# Fitting a minibinder to a Fis-like protein

The site on this putative Fis-like DNA-binding protein from Pseudomonadota poses a mixed chemical problem. Its helices expose leucine, isoleucine and valine side chains right beside glutamates and an arginine, so a binder has to cover an oily surface while accommodating charges of both signs. The starting design is a helical minibinder of 80 residues.

Target sequence: MTGIVDHEIPRQAVFVERRNQPIHQCITESLQIYFANLNGHSPAGLYELVLSEVERPLFEAVLAHTGGNLSKAAQILGLNRNTLRARLKKYSLI

Starting binder: MSEEEERERRIRREKLIPALKLGFPIMNVVYRNLMGGIMSEEELEELLARERRRMVREMAKRFDVPVSDEEVEELEAEAS

This is the structural model for those sequences.
């Protein structure tokens, strides 16, 4: 019972543990703040920044599940195997 | 200070720190959602600390701003 039931509020002592925030909400809110503080600068690499921070843990979790089997991981992820391999190399996960 | 040092400080303030303040919460929430039942809270916090320092170094390279090991720790704290 990690505070799921009674969070209307303020479990400040467990603030970090109560971050069961949906990933999409975190991305939306973080981008809103980021754009609000951008002074007309065009951010280079925003797609890659956001995508890599989602993909790294996703790929790590699936690889752990498959015991490092790349073909099974690609099948589970619904990705072409060569595409997955290229991204794993980009992230230095292989 | 030199013009290059002033340029580096400006890029840190205007590009590097904002990128880290965007990336840290996203990284944190994704790891917690995907690994929270797999590893202990202590292990997860240690992993997240390593990943924050990796992101600092990676973004510093992307923006062509050199950072020392001390500055990596300072940037991690500032952007957290």
């Amino acid at each position: 019972m990690t505070g799921i039931v009674d969070h209307e509020i303020p479990r400040q002592a467990v603030f970090v543990e109560r971050r069961n925030q949906p990933i999409h909400q975190c991305i939306t809110e973080s981008l809103q703040i980021y754009f609000a503080n951008l002074n007309g600068h065009s951010p280079a690499g925003l797609y890659e920044l956001v995508l890599s921070e989602v993909e790294r843990p996703l790929f790590e979790a699936v690889l752990a599940h498959t015991g490092g089997n790349l073909s099974k991981a690609a099948q589970i992820l619904g990705l072409n195997r060569n595409t997955l391999r290229a991204r794993l190399k980009k992230y230095s996960l292989i | 200070m030199s013009e290059e040092e002033e340029r580096e400080r400006r890029i840190r303030r205007e590009k590097l720190i904002p990128a880290l303040k965007l990336g840290f919460p996203i990284m944190n929430v994704v790891y917690r959602n995907l690994m929270g039942g797999i590893m202990s809270e202590e292990e997860l916090e240690e992993l997240l600390a390593r990943e924050r320092r990796r992101m600092v170094r990676e973004m510093a390279k992307r923006f062509d701003v050199p950072v020392s090991d001390e500055e990596v720790e300072e940037l991690e704290a500032e952007a957290s």

All structures and outcomes here are computed rather than measured, and real binding may differ. Each variant makes one or more replacements in the binder and is compared with the baseline, the best design so far.

## 1. N28Y, E45F and R54Y

With N28Y, E45F and R54Y together, predicted binding is much weaker. In binder helix 2, R54 forms a salt bridge with target E53; tyrosine still lies against target R56 but loses that bridge. Binder E58 also loses its pairing with target R56. The binder's new Y28 reaches target R18, while its F45 finds no lasting partner. Lost charge pairing is a plausible cause, though the replacements are not separated here.

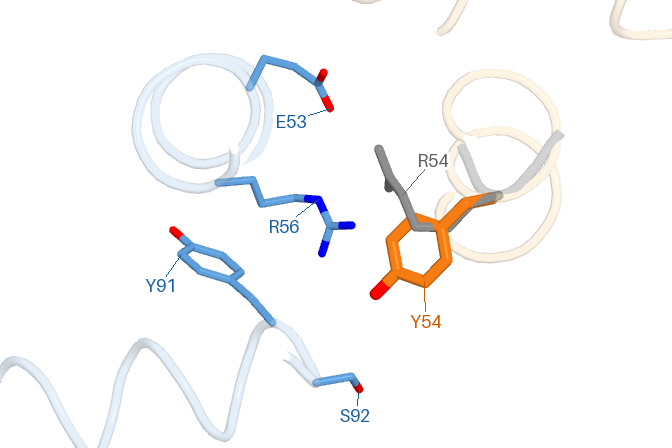
R54Y near target E53 and R56, with the old side chain in gray, the new one in orange and target residues in blue. Each close-up shows one of several predicted models, with close polar atoms joined by dashes; the discussion ignores those that don't recur across predictions.

## 2. V30A

The replacement V30A, in binder helix 1, makes the modelled interaction stronger. Valine touches target I23, V54 and P57, whereas alanine keeps only V54, and binder L34 now reaches target I23. Removing two methyl groups may let the helix settle more comfortably, and alanine also favors helical structure more than valine does. V30A joins the baseline.

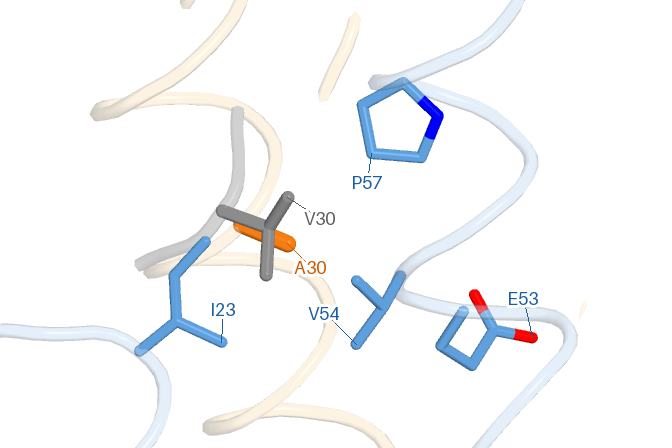
V30A among target I23, E53, V54 and P57.

## 3. P18N

P18N leaves predicted binding about the same. Like proline, asparagine rests against target Y34, and it adds a hydrogen bond to the backbone of target N37. Binder I11 and K15 also meet target H41. Extra contacts do not necessarily bring an advantage, and the baseline keeps proline.

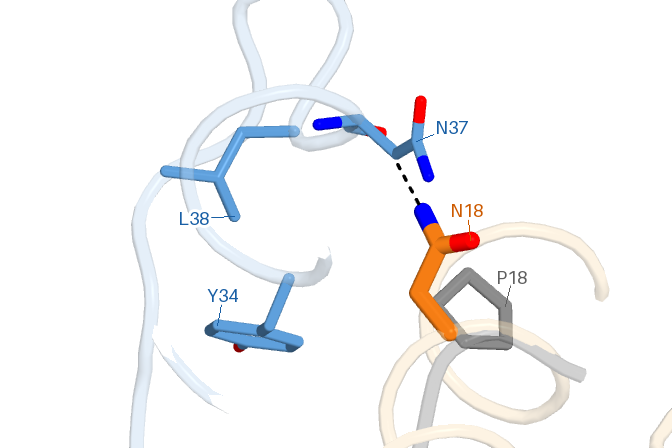
P18N beside target Y34, N37 and L38.

## 4. M27H

The M27H variant is far inferior by the score. Methionine in binder helix 1 lies along target E53, and histidine keeps that contact while adding a hydrogen bond to it. The contacts alone do not explain the loss, although a rigid ring may fit poorly where a flexible chain can adapt.

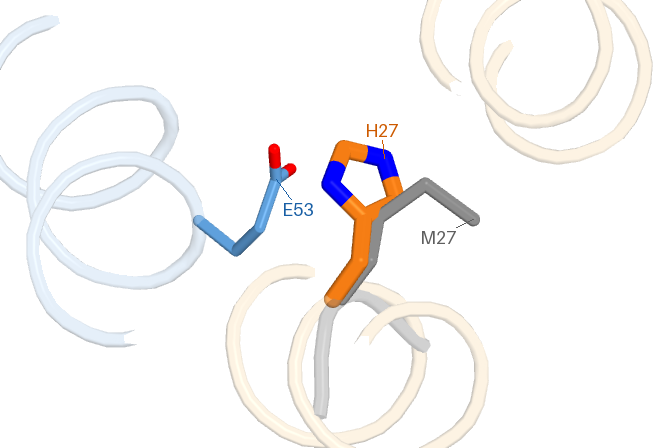
M27H next to target E53.

## 5. L34V, M35I and R54Q

Combining L34V, M35I and R54Q makes the modelled interaction much weaker. Binder L34 spans target I23, P57 and L58, but the shorter valine reaches only P57. Binder M35 covers target P57, E60 and A61, while isoleucine just grazes A61. Glutamine at binder position 54 gives up the salt bridge to target E53. Hydrophobic coverage and charge pairing shrink together, so either could be responsible.

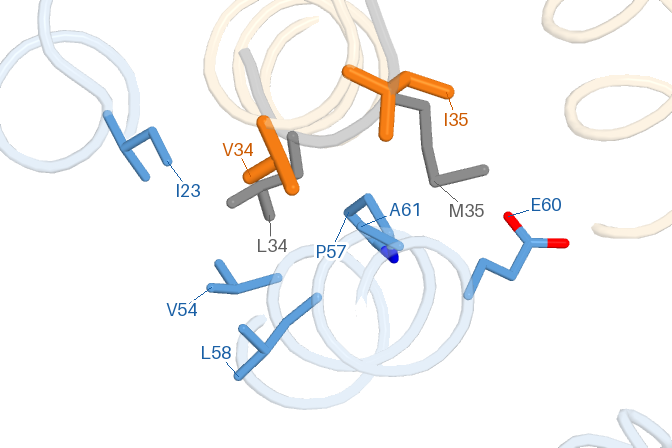
L34V and M35I facing target I23, P57, L58, E60 and A61.

## 6. L22S, N33T and L34I

Predicted binding is much weaker with L22S, N33T and L34I. Binder L22 nestles among target S30, L31, Y34 and L49, and the small, polar serine loses both leucines. Threonine at binder position 33 stays against target I23 but lacks asparagine's hydrogen bond to the backbone of target Q21. Binder I34 retains leucine's partners, which casts suspicion on the other two replacements without isolating either.

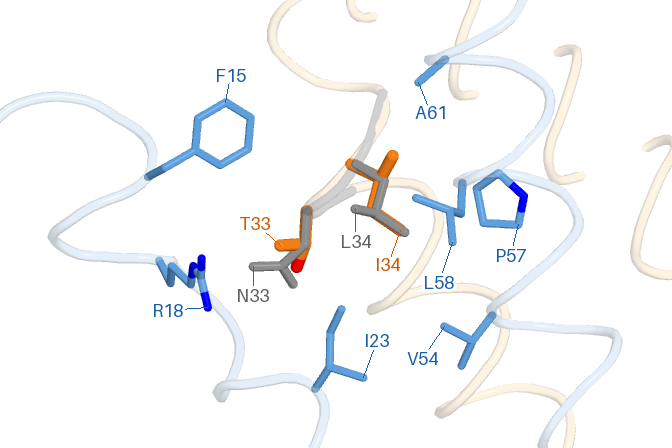
L34I and N33T near target I23, P57 and L58.

## 7. R54Y

On its own, R54Y is far inferior by the score. Tyrosine again touches target R56 and forfeits the salt bridge to target E53. A new bridge between binder E51 and target R56 does not compensate. This replacement could therefore account for the loss in variant 1, and it suggests that arginine's pairing with the glutamate is worth its closeness to the target's positive R56.

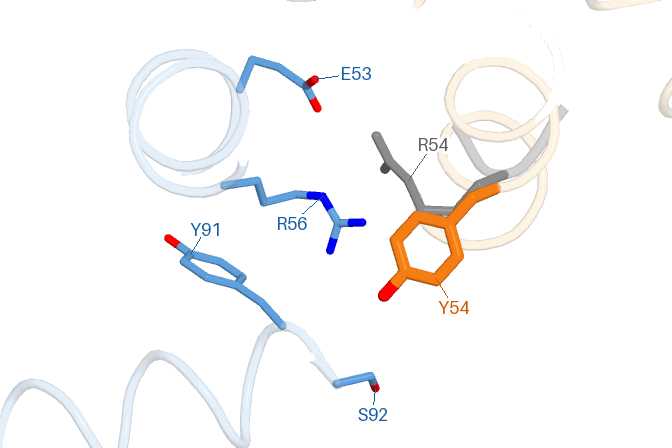
R54Y alongside target E53, R56, Y91 and S92.

## 8. N33Y

With N33Y, the modelled interaction gets much weaker. Both side chains touch target I23, but only asparagine forms a hydrogen bond to the backbone of Q21, in a target loop. A short amide seems to have the reach and geometry for that bond, and a large aromatic ring is a poor substitute.

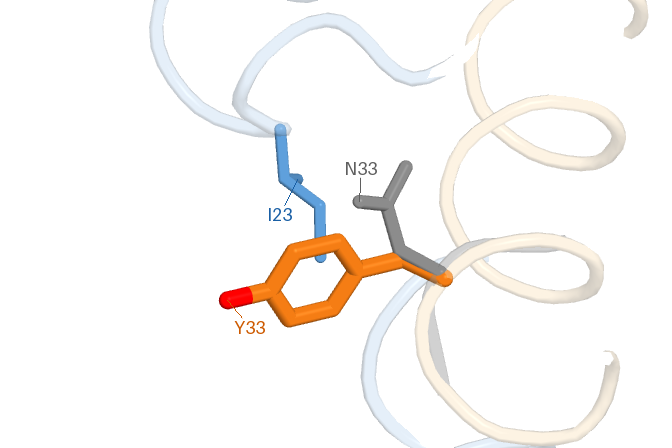
N33Y near target I23, with the old binder laid onto the new pose.

## 9. E70A

E70A is about level with the baseline by the score. This position lies in binder helix 3, where neither glutamate nor alanine makes a stable contact with the target, so little effect is unsurprising. The replacement is not kept.

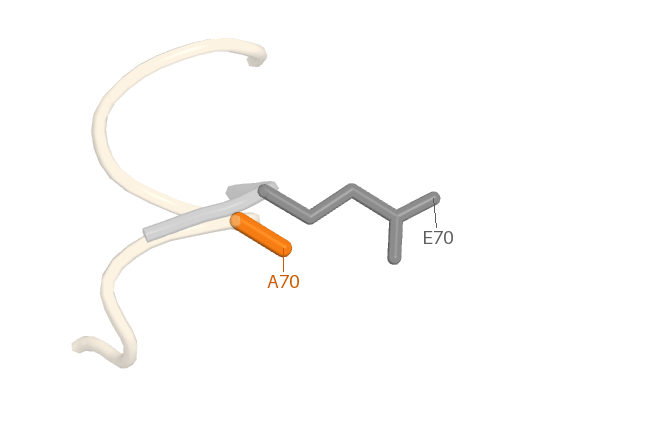
E70A, with no target residue close enough to be drawn.

## 10. I38S

Predicted binding is essentially unchanged by I38S. The isoleucine sits in a binder loop and leans on target A61, a contact that serine gives up. This peripheral hydrophobic contact appears to contribute little. The baseline retains isoleucine.

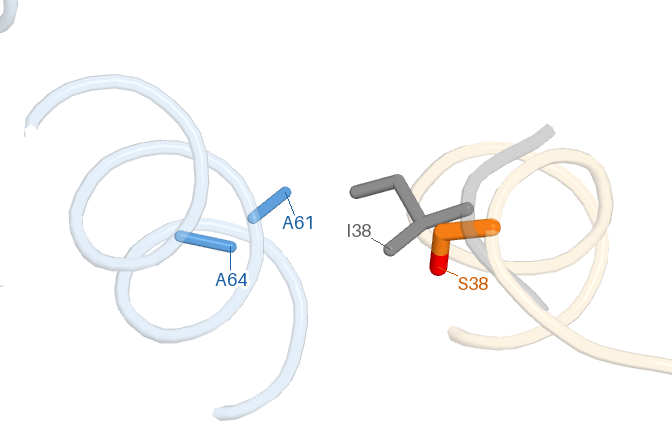
I38S near target A61 and A64.

## 11. M27Y

M27Y makes predicted binding much weaker. Tyrosine lies against target E53 just as methionine does, so no lost partner at this position explains the result. Together with M27H, it suggests that aromatic rings are too bulky or too rigid for this spot.

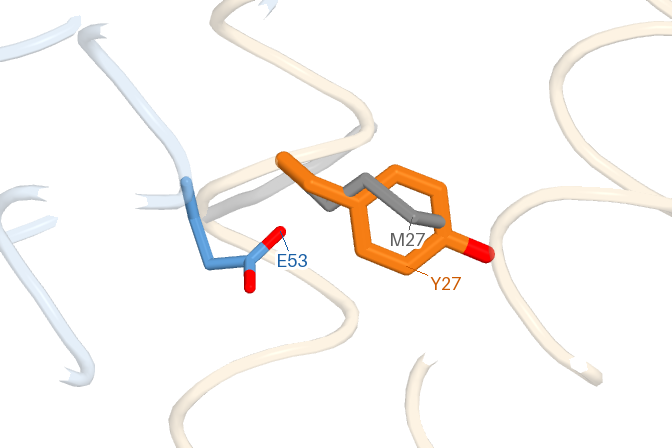
M27Y beside target E53.

## 12. M27T, A30S and E58R

The variant carrying M27T, A30S and E58R is inferior by the score. Binder T27 forms a hydrogen bond to target E53, while binder S30 only brushes the surface where alanine rests on target V54. Reversing the charge at binder position 58 trades a salt bridge with target R56 for one with target E53, and puts like charges together near R56. Meanwhile binder R54 loses its own bridge to target E53, and binder E51 pairs with target R56. Competition between the binder's arginines, or a hydroxyl facing a nonpolar patch, could explain the decline.

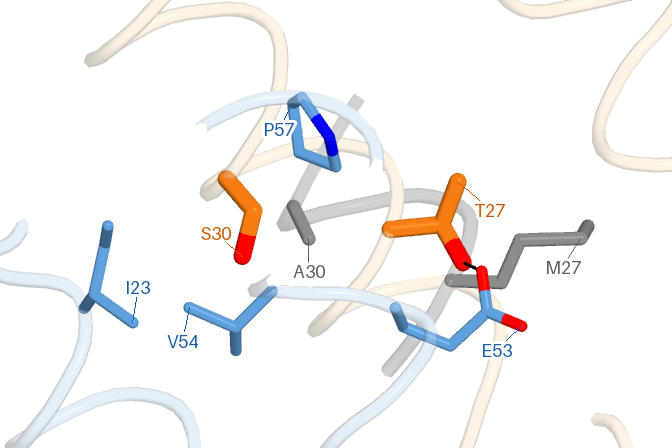
A30S and M27T near target I23, E53, V54 and P57.

## 13. R62Q

The modelled interaction holds steady with R62Q. Arginine in binder helix 2 only skims target G45 and L49, and glutamine skims G45 alone. With no salt bridge at stake, the charge seems dispensable. The baseline stays as it is.

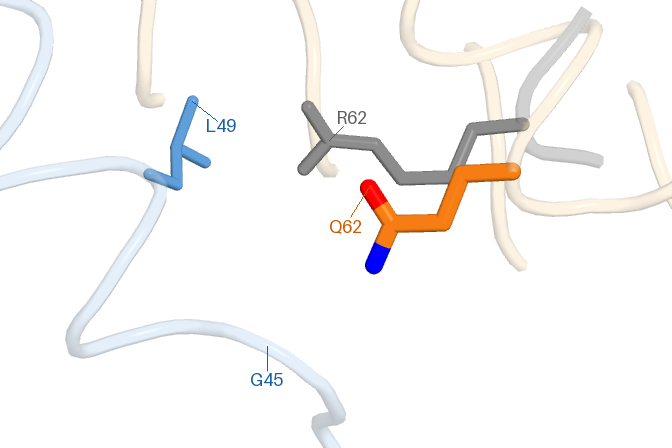
R62Q near target G45 and L49.

## 14. L22I, V29I and Y31L

Together, L22I, V29I and Y31L are far inferior by the score. In the baseline, binder L22 sits among target S30, L31, Y34 and L49, binder V29 meets target Q21, I23 and C26, and binder Y31 covers target P57 and E60. The variant cannot be placed reliably on the target, so its contacts offer no explanation. Even replacements that preserve hydrophobic character can be disruptive in combination.

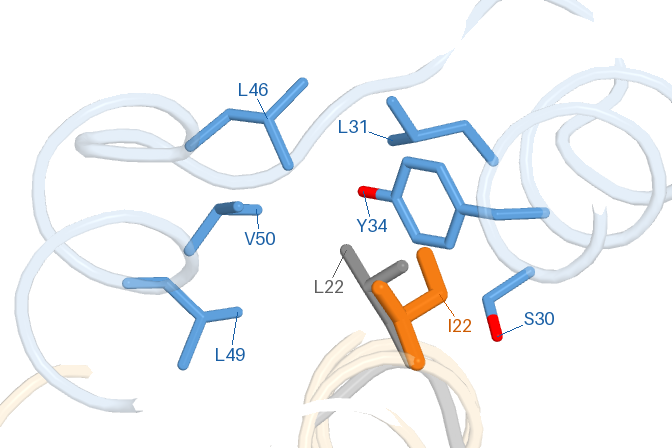
L22I among target S30, L31, Y34 and L49, with the variant laid onto the earlier design's pose.

## 15. L34I

L34I alone leaves predicted binding about where it is. Isoleucine reaches target I23, P57 and L58, just as leucine does, so a change in branching seems tolerable when coverage is preserved. This points further toward L22S, N33T or both as the source of the loss in variant 6. Leucine remains in the baseline.

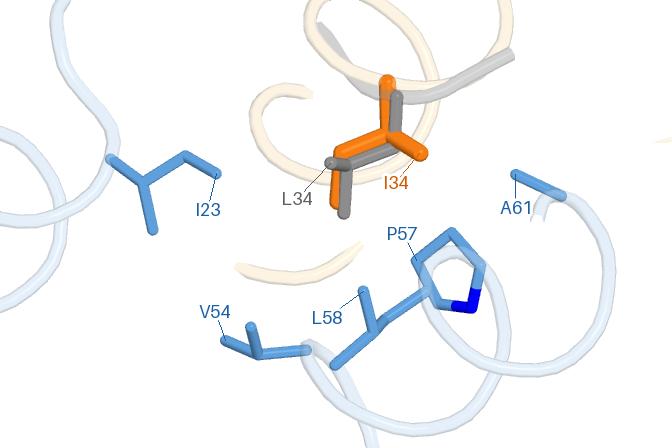
L34I facing target I23, P57 and L58.

## 16. Y31M

With Y31M, the modelled interaction gets weaker. Tyrosine in binder helix 1 touches target P57 and E60 and forms a hydrogen bond to the glutamate. Methionine keeps only the proline contact. Losing the interaction with target E60, with no new contact in return, may account for the cost.

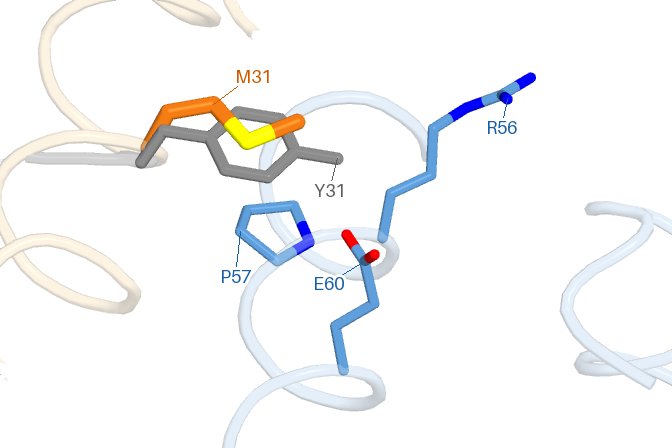
Y31M near target R56, P57 and E60.

## 17. M27N, Y31A and M35L

The combination of M27N, Y31A and M35L is superior by the score. Binder N27 stays against target E53 and forms hydrogen bonds to both its side chain and its backbone. Binder A31 keeps target P57 but loses E60, while binder L35 preserves methionine's contacts with target P57, E60 and A61. Binder E51 also gains a salt bridge to target R56.

A compact amide may satisfy target E53 in a way that histidine and threonine, which lack the backbone bond, do not. Tyrosine's hydrogen bond is lost here as in Y31M, so either the other changes offset it or alanine fits better than methionine. No replacement can take the credit alone, and all three enter the baseline.

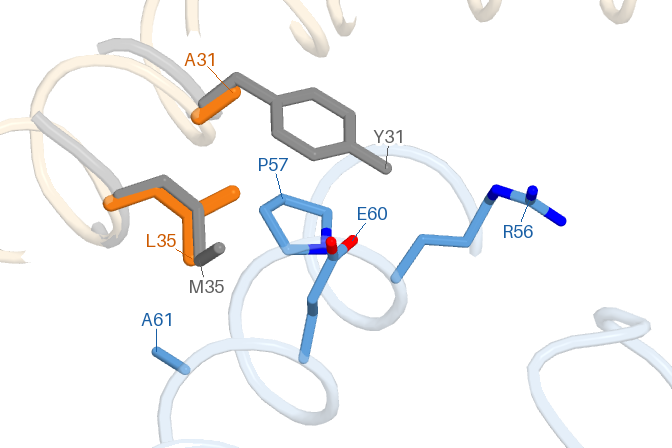
M35L and Y31A beside target R56, P57, E60 and A61.

## 18. G23Y

Predicted binding is much weaker with G23Y. Glycine in binder helix 1 makes only glancing contact with target L49 and E53, whereas tyrosine presses against target L46, L49, V50 and E53. Binder R62 gains target L49, but binder L22 loses it, and binder E14 loses target H41. The ring probably acts as a wedge, making its own contacts at the expense of the surrounding fit.

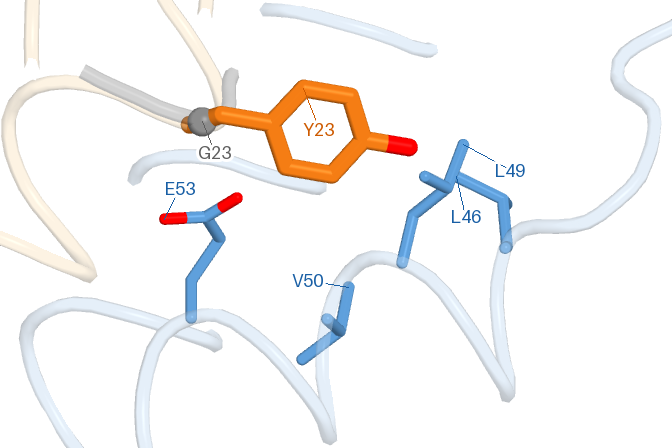
G23Y among target L46, L49, V50 and E53.

## What this target wants from a binder

The best design overall is variant 17, which carries M27N, V30A, Y31A and M35L. Its predicted binding is much stronger than that of the starting design, and its interface is modelled with confidence.

Final binder: MSEEEERERRIRREKLIPALKLGFPINNVAARNLLGGIMSEEELEELLARERRRMVREMAKRFDVPVSDEEVEELEAEAS

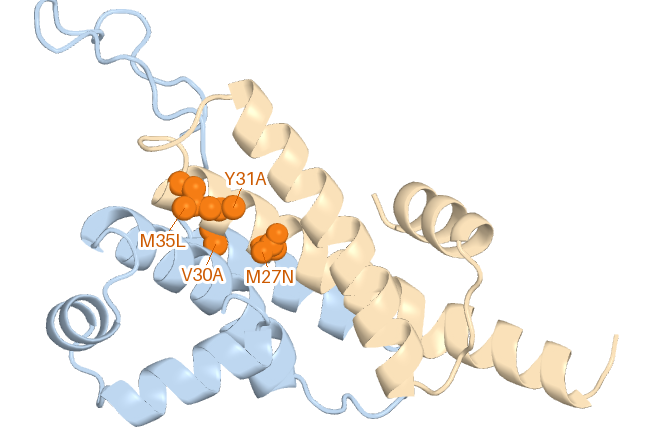
The whole final complex, with the target in pale blue, the binder in pale orange and side chains that differ from the start as orange spheres.

The predictions favor a binder whose first helix lays aliphatic side chains along the target's hydrophobic surface. Binder L22 sits by target L31, Y34 and L49, leucine or isoleucine at binder position 34 spans target I23, P57 and L58, and binder L35 covers target P57, E60 and A61. Binder I26 and V29 complete this face, though neither is tested alone. Between the larger residues, small ones are preferred: glycine at binder position 23 and alanine at 30. Alanine also serves at 31, at least alongside the binder's N27 and L35.

The favored polar groups have specific partners. Binder N33 bonds to the backbone of target Q21, and target E53 is held by both the binder's N27 and a salt bridge from its R54. Binder positions 18, 38, 62 and 70 are indifferent to the replacements tried.

The predictions argue against aromatic rings at binder positions 23, 27, 33 and 54. Less directly, since the evidence comes from combined replacements, they also discourage shortening the binder's L22 or L34 and placing a competing arginine at position 58. Overall, they favor a close fit with well-placed polar bonds over added bulk or extra contacts for their own sake.